# A minibinder against a *Rhizoctonia solani* lectin domain

The site on the CCL2-like lectin domain-containing protein of *Rhizoctonia solani* posed a mixed chemical problem. Hydrophobic side chains lay beside charged ones and glycine-rich loops, so a binder had to cover nonpolar surface while accommodating polar groups.

Target sequence: MADNIANGTYIIINRVLSPQGQRLAMTFNGANQAVTGTPVGAQNNNQQWAITRFGAGVLGASTYELKPVSSQNLETGQGSGNIVTLPIGGYIFSIYKDDFGYIVQDSNRHNTWALENATAGSRVVFPGSLGDRQRWYFHNIADGVLPA

Starting binder, 66 residues: MTIEEFIDKYMSELAPLRPELIEYYKKNYPGLSDEEIDQIVFNILIRIYWALYPEDEEEMAREAAQ

Folding the sequences together gives this model.
């Protein structure tokens, strides 16, 4: 059974803490720029992602678009070895949960998103390495403010 | 899987979602042309196909390599 992500606005946090114990959240850095992991900030709009599921009805697909709330004419897509924010182009990704958290993958589930290193400012790479840095937590902002 | 088998399955299972996706993009992105929306919707439907049937992608790749 897939624990599907409801449509909404999320802070997306890597499972691995930085060496300073900081939670690293997916961060928007502008059009055609890399998505990075940076320390969770209070009410940081650049760390908030509007997520929409496609193909849920009869097909039951778990594929999603992720748009930075700061620029909703952009969405996550594939750059050169990493995730970037691109103009809307139908770039959707498969997201599944297991006992260790969510994994974000290309639609056919060949490659994963992973934080390149557990350091502030590190890129989200695609294809990512296996292990804990490919695991994410999705915090819906409707559930309250995430502590810094 | 042959090209013909892929087209038949896509037309029967994915293509029926096309009208609702076109409407979604027309409503939410009024600056996009009809041609841009058609391409975006096609990209989405193909990606949904591969999310649902990843083994079909592998089978088509094997047959194309022969």
């Amino acid at each position: 059974m897939a624990d599907n992500i409801a449509n909404g606005t999320y802070i997306i946090i890597n499972r691995v803490l930085s060496p300073q114990g900081q939670r690293l959240a997916m961060t928007f850095n502008g059009a055609n720029q890399a998505v990075t992991g940076t320390p969770v900030g209070a009410q940081n709009n650049n760390q908030q992602w509007a997520i929409t599921r496609f193909g849920a009805g009869v097909l039951g697909a778990s594929t999603y678009e992720l748009k930075p709330v700061s620029s909703q004419n952009l969405e996550t897509g594939q750059g050169s070895g990493n995730i970037v924010t691109l103009p809307i182009g139908g770039y959707i990704f498969s997201i599944y949960k297991d006992d260790f958290g969510y994994i974000v993958q290309d639609s056919n589930r060949h490659n994963t998103w992973a934080l390149e290193n557990a350091t502030a400012g590190s890129r989200v790479v695609f294809p990512g390495s296996l292990g804990d840095r490919q695991r994410w937590y999705f915090h819906n902002i409707a559930d309250g403010v995430l502590p810094a | 899987m042959t090209i013909e088998e892929f087209i038949d399955k896509y037309m029967s299972e994915l293509a029926p979602l096309r009208p609702e996706l076109i409407e979604y993009y027309k409503k939410n992105y009024p600056g996009l042309s009809d041609e841009e929306i058609d391409q975006i919707v096609f990209n989405i439907l193909i990606r949904i196909y591969w999310a649902l049937y990843p083994e079909d992608e592998e089978e088509m790749a094997r047959e194309a390599a022969q």

At the start, binder helix 1 and the following loop met the target's strand residues F54, E65 and K67. Helix 2 ran along the target's I88–I92 loop and reached L59, A61, S107 and N108, the last of which helix 3 also touched.

All structures were computed, and each substitution's effect was inferred from the predicted interface, not measured.

## 1. I48F+W50F

With I48F+W50F, predicted affinity was lower than for the starting design. On helix 2, F48 traded target F54 for G55, V58 and A61, while F50 only grazed target N108, against which the tryptophan had rested. Binder L17 also lost target L59. Either substitution could have caused the decline.

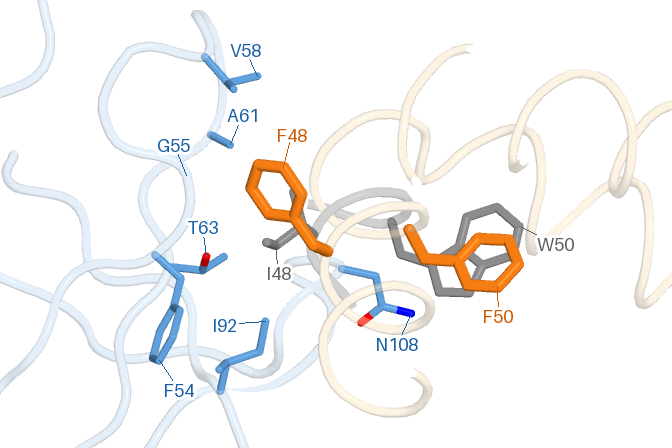
I48F+W50F near target F54, G55 and N108, with old side chains gray, new ones orange and target residues blue. Dashes in these pictures mark polar contacts in a single prediction; a bond that most other predictions lack is treated as absent in the text.

## 2. R47E+E57R

The charge swap R47E+E57R left predicted affinity about the same. On helix 2, E47 kept target I92 and S107 but gave up Y91 and a hydrogen bond to the G90 backbone. On helix 3, R57 lost the glutamate's bond to target N108. These bonds appeared dispensable, and the start remained the running best.

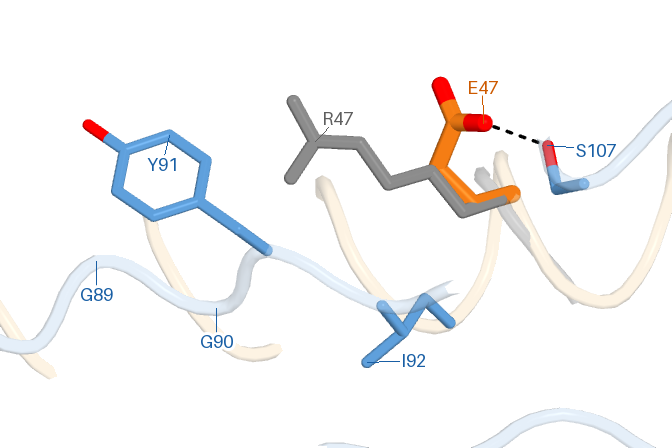
R47E beside target G90, Y91, I92 and S107.

## 3. N28E

N28E made no appreciable difference to predicted affinity and was not kept. This helix 1 position, previously without a steady contact, formed a salt bridge with target K67. The cost of desolvating the charges, or the hydrogen bonds lost to target G89 and S107, may have offset it.

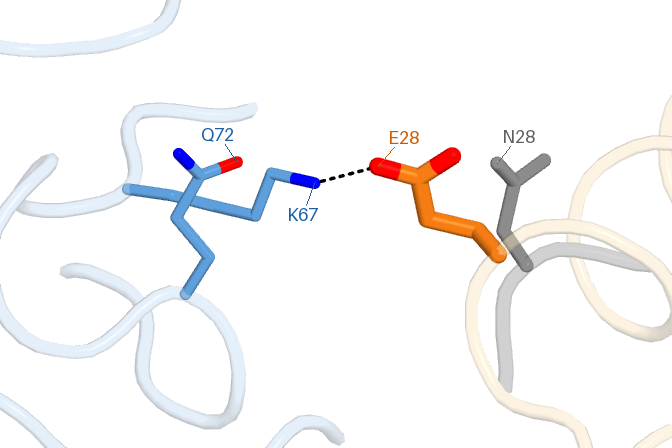
N28E with target K67 and Q72.

## 4. R47K+I48D

Predicted affinity was far lower for R47K+I48D. The binder could not be placed reliably, so its new contacts were unknown. Lysine preserved the charge at 47, whereas aspartate put a carboxylate where isoleucine had met target F54. Burying that charge was a plausible cause, though it was not tested alone.

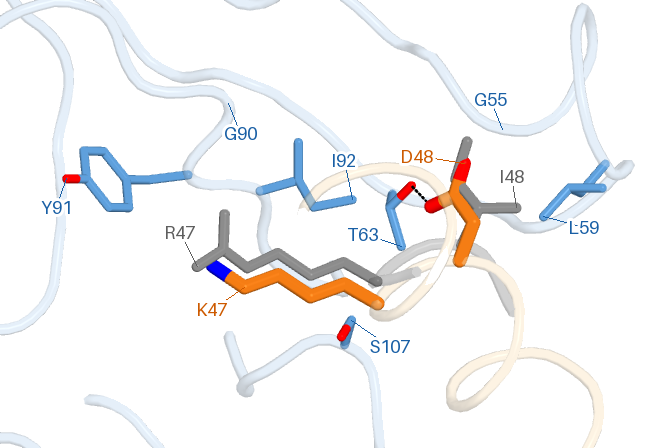
R47K+I48D with target G55, L59, G90 and I92.

## 5. I44V

I44V gave higher predicted affinity and became the running best. On helix 2, isoleucine had contacted target G90 and I92; valine, one carbon smaller, contacted F54 and G90. Binder Y25 also reached target F54, and binder Y29 gained a hydrogen bond to target E65, although binder N43 lost its bond to the G89 backbone. The smaller branched side chain may have let both helices settle around the target's aromatic ring.

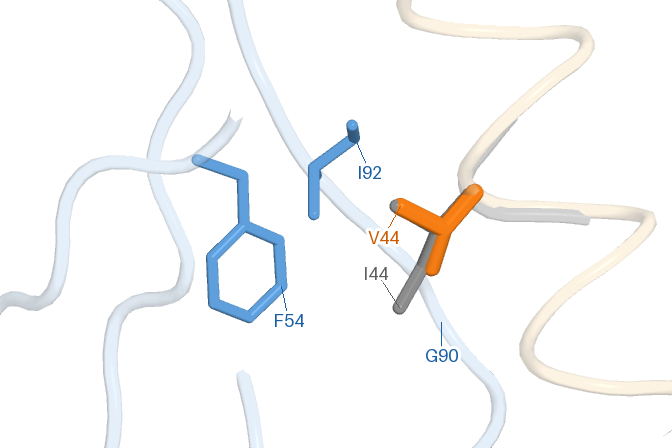
I44V among target F54, G90 and I92.

## 6. Y25F

Adding Y25F to the I44V design left predicted affinity essentially unchanged, and it was not carried forward. Both rings lay against target F54 and I88 from helix 1, suggesting that the hydroxyl contributed little in this background.

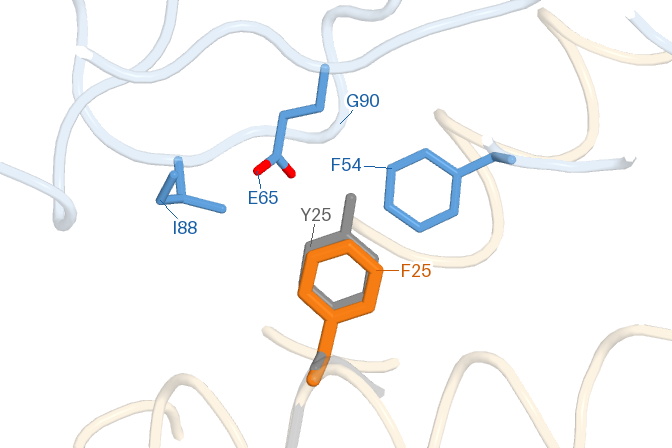
Y25F with target F54, E65 and I88.

## 7. Y24L+I40M

For Y24L+I40M, predicted affinity was much lower. On helix 1, L24 still touched target F54 but lost the tyrosine's contacts with T52 and E65, including the hydrogen bond to E65. On helix 2, M40 retained target I88 and G89, while binder Y25 lost I88. The contacts pointed toward position 24 without clearing the methionine.

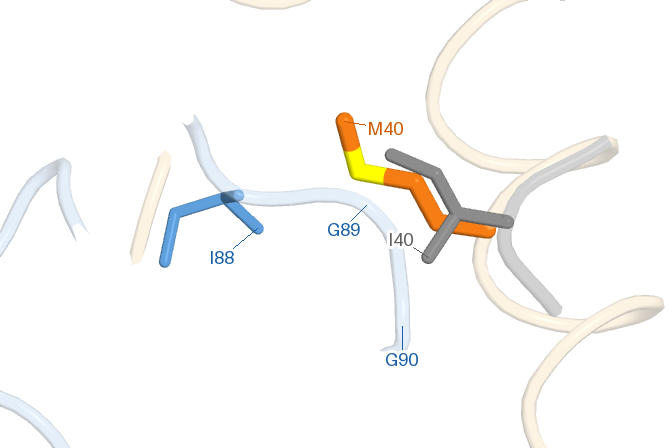
I40M against target I88, G89 and G90.

## 8. R47A+I48A

The double truncation R47A+I48A sharply lowered predicted affinity. A47 kept only target I92, losing G90, Y91 and S107, and A48 no longer reached target F54. Shortening adjacent side chains probably left the middle of helix 2 poorly packed, though their shares could not be separated.

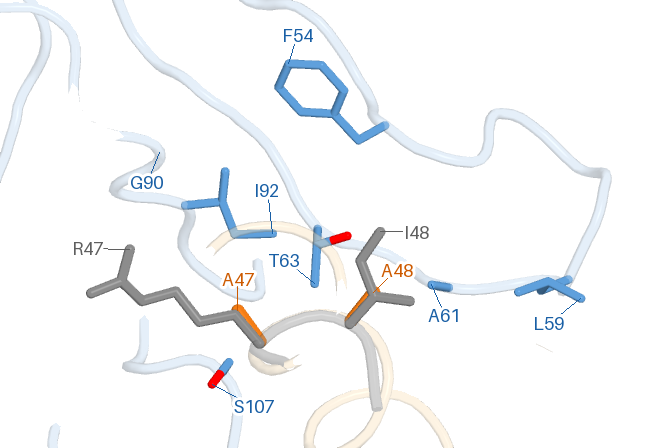
R47A+I48A facing target F54, G90, I92 and S107.

## 9. E58D

Predicted affinity held steady with E58D. Neither acid made a lasting target contact from this helix 3 position, consistent with its indifference to the shortening. The I44V design remained the running best.

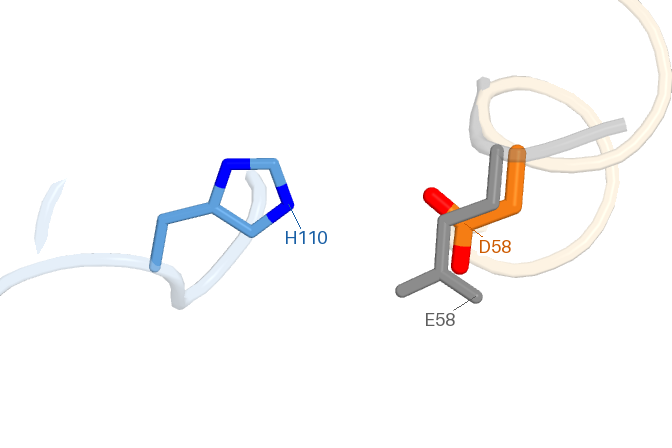
E58D and target H110.

## 10. R47N

R47N roughly matched the running best in predicted affinity and was not adopted. Asparagine stayed against target I92 and S107 but lost Y91 and the hydrogen bond to G90. Binder N43 gained bonds to the target's G89 and G90 backbone, possibly compensating. Position 47 thus seemed to require neither arginine's length nor its charge.

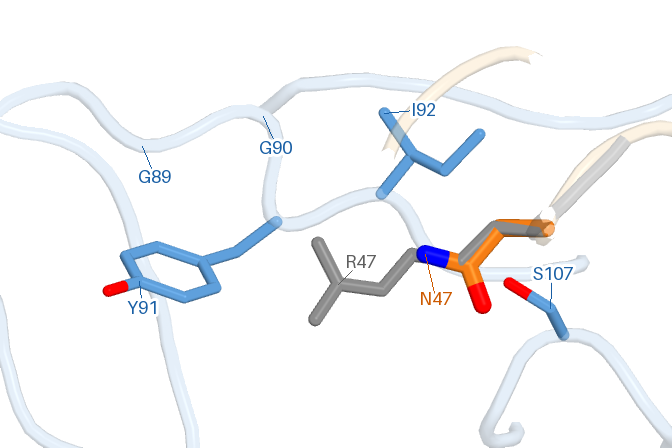
R47N beside target G89, G90, I92 and S107.

## 11. E13G+R47G

E13G+R47G lowered predicted affinity. Position 13 on helix 1 only brushed the target before and after, whereas G47 lost the bond to target G90 and firm contact with Y91, I92 and S107. Binder L17 also left target L59. Lost packing and glycine's tendency to destabilize helices could both have contributed.

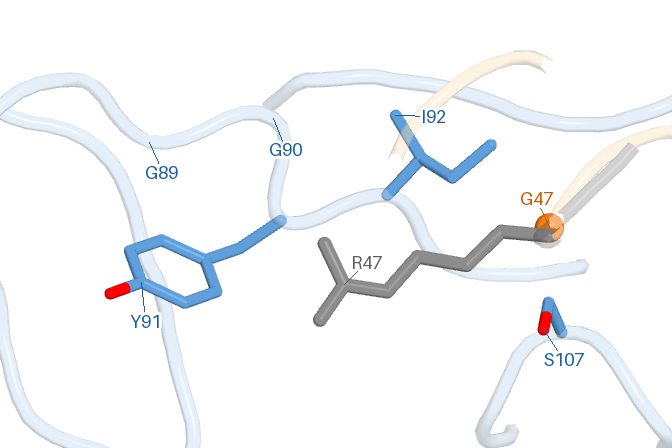
R47G with target G90, Y91, I92 and S107.

## 12. L52Y

On its own, L52Y made predicted affinity far lower. This helix 2 leucine had rested on target loop residues L59 and A61. Tyrosine kept both, added G60 and hydrogen-bonded to the L59 backbone, so the contacts did not explain the loss. The large, polar-tipped ring may have fitted the loop less comfortably.

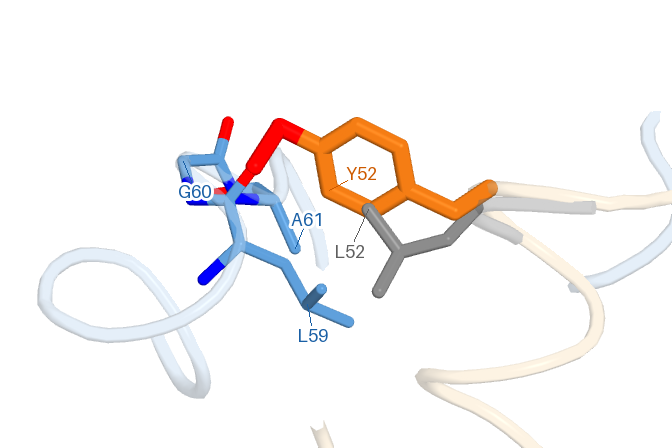
L52Y at target L59, G60 and A61.

## 13. A51I

Predicted affinity fell steeply with A51I. Alanine on helix 2 had only skimmed target T63, S94, Y96 and S107; isoleucine pressed against T63, S94 and S107, and its backbone bonded to S107 and R109. Despite further gains elsewhere, binder I48 lost target F54. The added bulk may have levered the helix away from that ring.

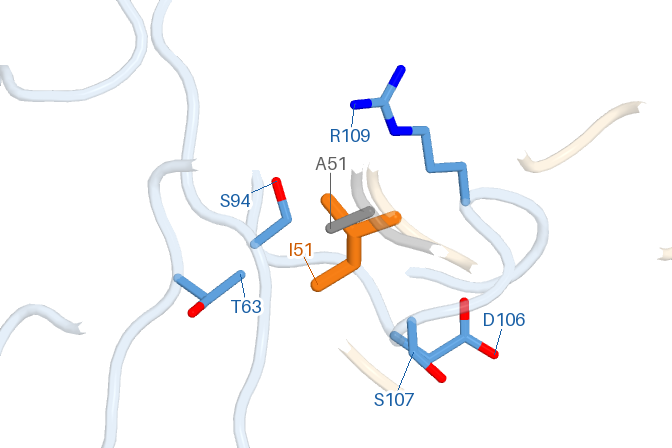
A51I near target T63, S94, S107 and R109.

## 14. V44A+R47D

V44A+R47D came out far lower in predicted affinity. A44 lost target F54 and scarcely reached G90. D47 kept target I92 and hydrogen-bonded to S107, but lost G90 and Y91. Glutamate had made similar contacts in design 2 without a net penalty, which cast suspicion on the alanine, although aspartate is also a poorer helix former.

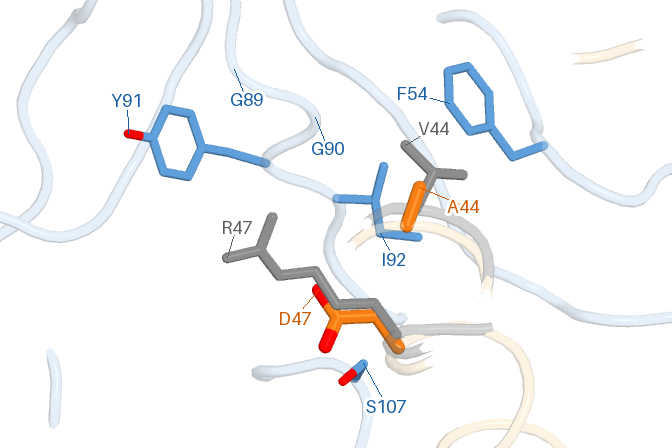
V44A+R47D with target F54, G90, I92 and S107.

## 15. Y24R+Y29R

With Y24R+Y29R, predicted affinity was much lower. R24 formed a salt bridge with target E65 but lost T52 and sat near the positive K67. In the binder loop, R29 lost the tyrosine's hydrogen bonds to target E65 and K67, bonding to the I88 backbone instead. Charge repulsion and the removal of aromatic surface plausibly outweighed the new bridge.

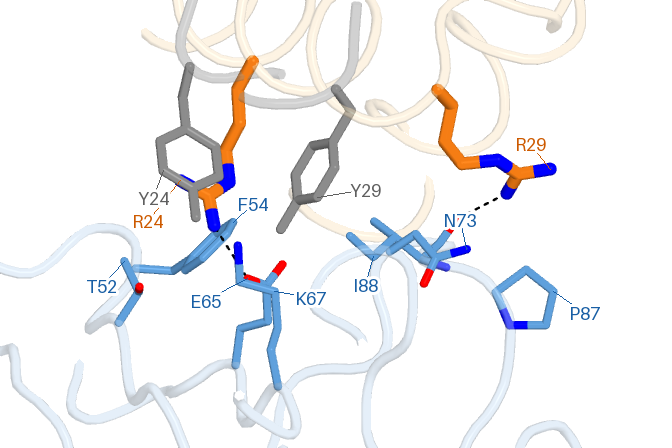
Y24R+Y29R around target F54, E65, K67 and I88.

## 16. L21Y+Y29H

Predicted affinity was higher with L21Y+Y29H, and both substitutions joined I44V in the running best. On helix 1, Y21 preserved leucine's contact with target F54 and added a hydrogen bond to the G55 backbone. The smaller H29 kept target I88 and the bond to K67, but not the bond to E65. Binder R47 also gained a bond to the target's G89 backbone. Tyrosine's ring and hydroxyl may have suited the edge of the hydrophobic patch, but neither substitution was isolated.

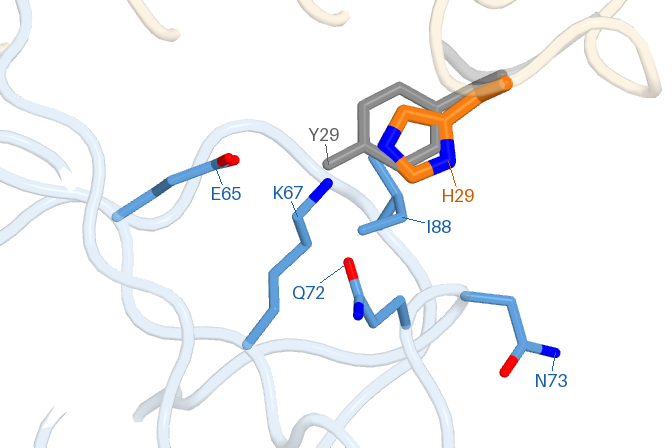
Y29H with target E65, K67 and I88.

## 17. Y10K+N28E

Y10K+N28E had lower predicted affinity than the new running best. Position 10 on helix 1 had no steady target contact with either residue, while E28 turned a faint touch on target K67 into a salt bridge. Since N28E had been neutral earlier, Y10K may have disturbed the binder's own packing, though the background now differed too.

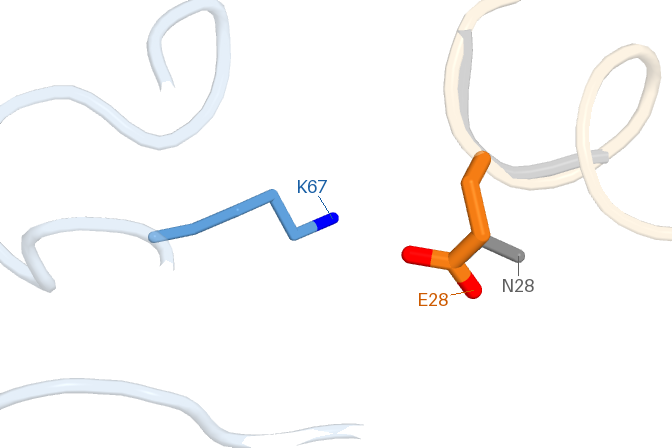
N28E opposite target K67.

## 18. L52Q

The single substitution L52Q lowered predicted affinity. Leucine's packing against target L59 and A61 dwindled to glancing contacts with that loop. A polar amide was probably a poor partner for these aliphatic side chains.

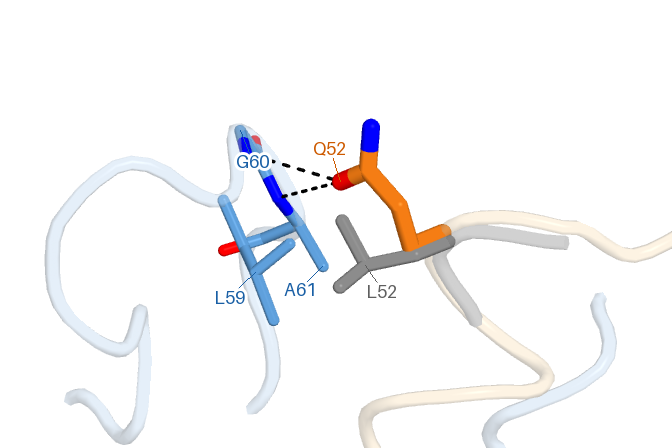
L52Q beside target L59, G60 and A61.

## 19. E13P+L52K

Predicted affinity was far lower after E13P+L52K. The binder shifted on the target: K52 left L59 and A61 and only grazed V58 and N108, P13 had no steady contact, and R47 lost target I92. A charge at the nonpolar loop and a proline within helix 1 were both plausible causes.

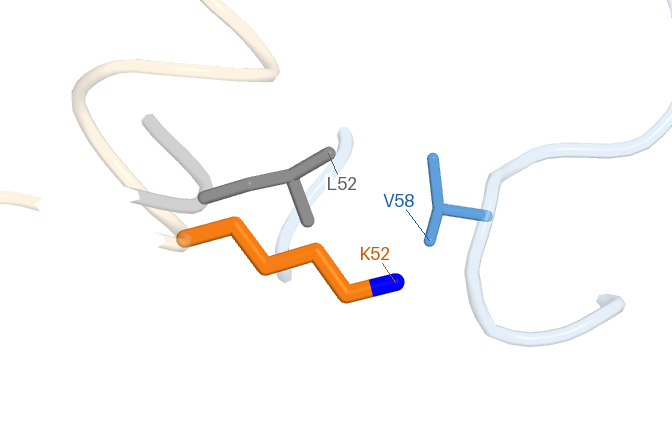
L52K near target V58, with the old binder laid onto the new pose.

## What the target wanted from a binder

The best overall was design 16, carrying L21Y+Y29H+I44V, with a confidently modelled interface and far higher predicted affinity than the start.

Final sequence: MTIEEFIDKYMSELAPLRPEYIEYYKKNHPGLSDEEIDQIVFNVLIRIYWALYPEDEEEMAREAAQ

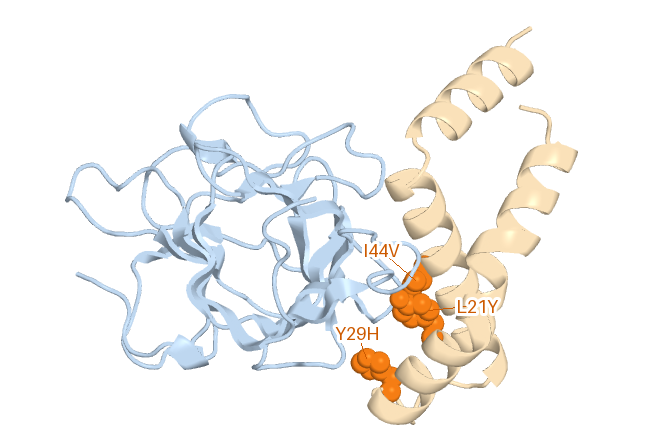
The final complex, with the target pale blue, the binder pale orange and the side chains of L21Y+Y29H+I44V as orange spheres.

The predictions favored a close hydrophobic fit around target F54, supplied by binder Y21, Y24, Y25, V44 and I48, with binder I40 alongside on target I88 and G89. Valine was preferred to isoleucine at 44, and either tyrosine or phenylalanine served at 25. At the polar rim, the best design used rings able to hydrogen-bond: binder Y21, Y24 and H29 to target G55, E65 and K67, respectively.

Along helix 2, the predictions favored a small residue at 51 and leucine at 52, facing target L59 and A61. Position 47 accepted arginine or asparagine, and glutamate when paired with E57R, all of which reached target I92 and S107.

The changes to avoid were isoleucine's bulk at 51 and tyrosine or glutamine at 52. Paired substitutions also argued, less directly, against replacing Y24 or I48, shrinking 44 to alanine, placing positive charge at 52 or near target K67, and putting glycine or proline in the helices. An extra hydrogen bond or salt bridge was no guarantee of higher predicted affinity.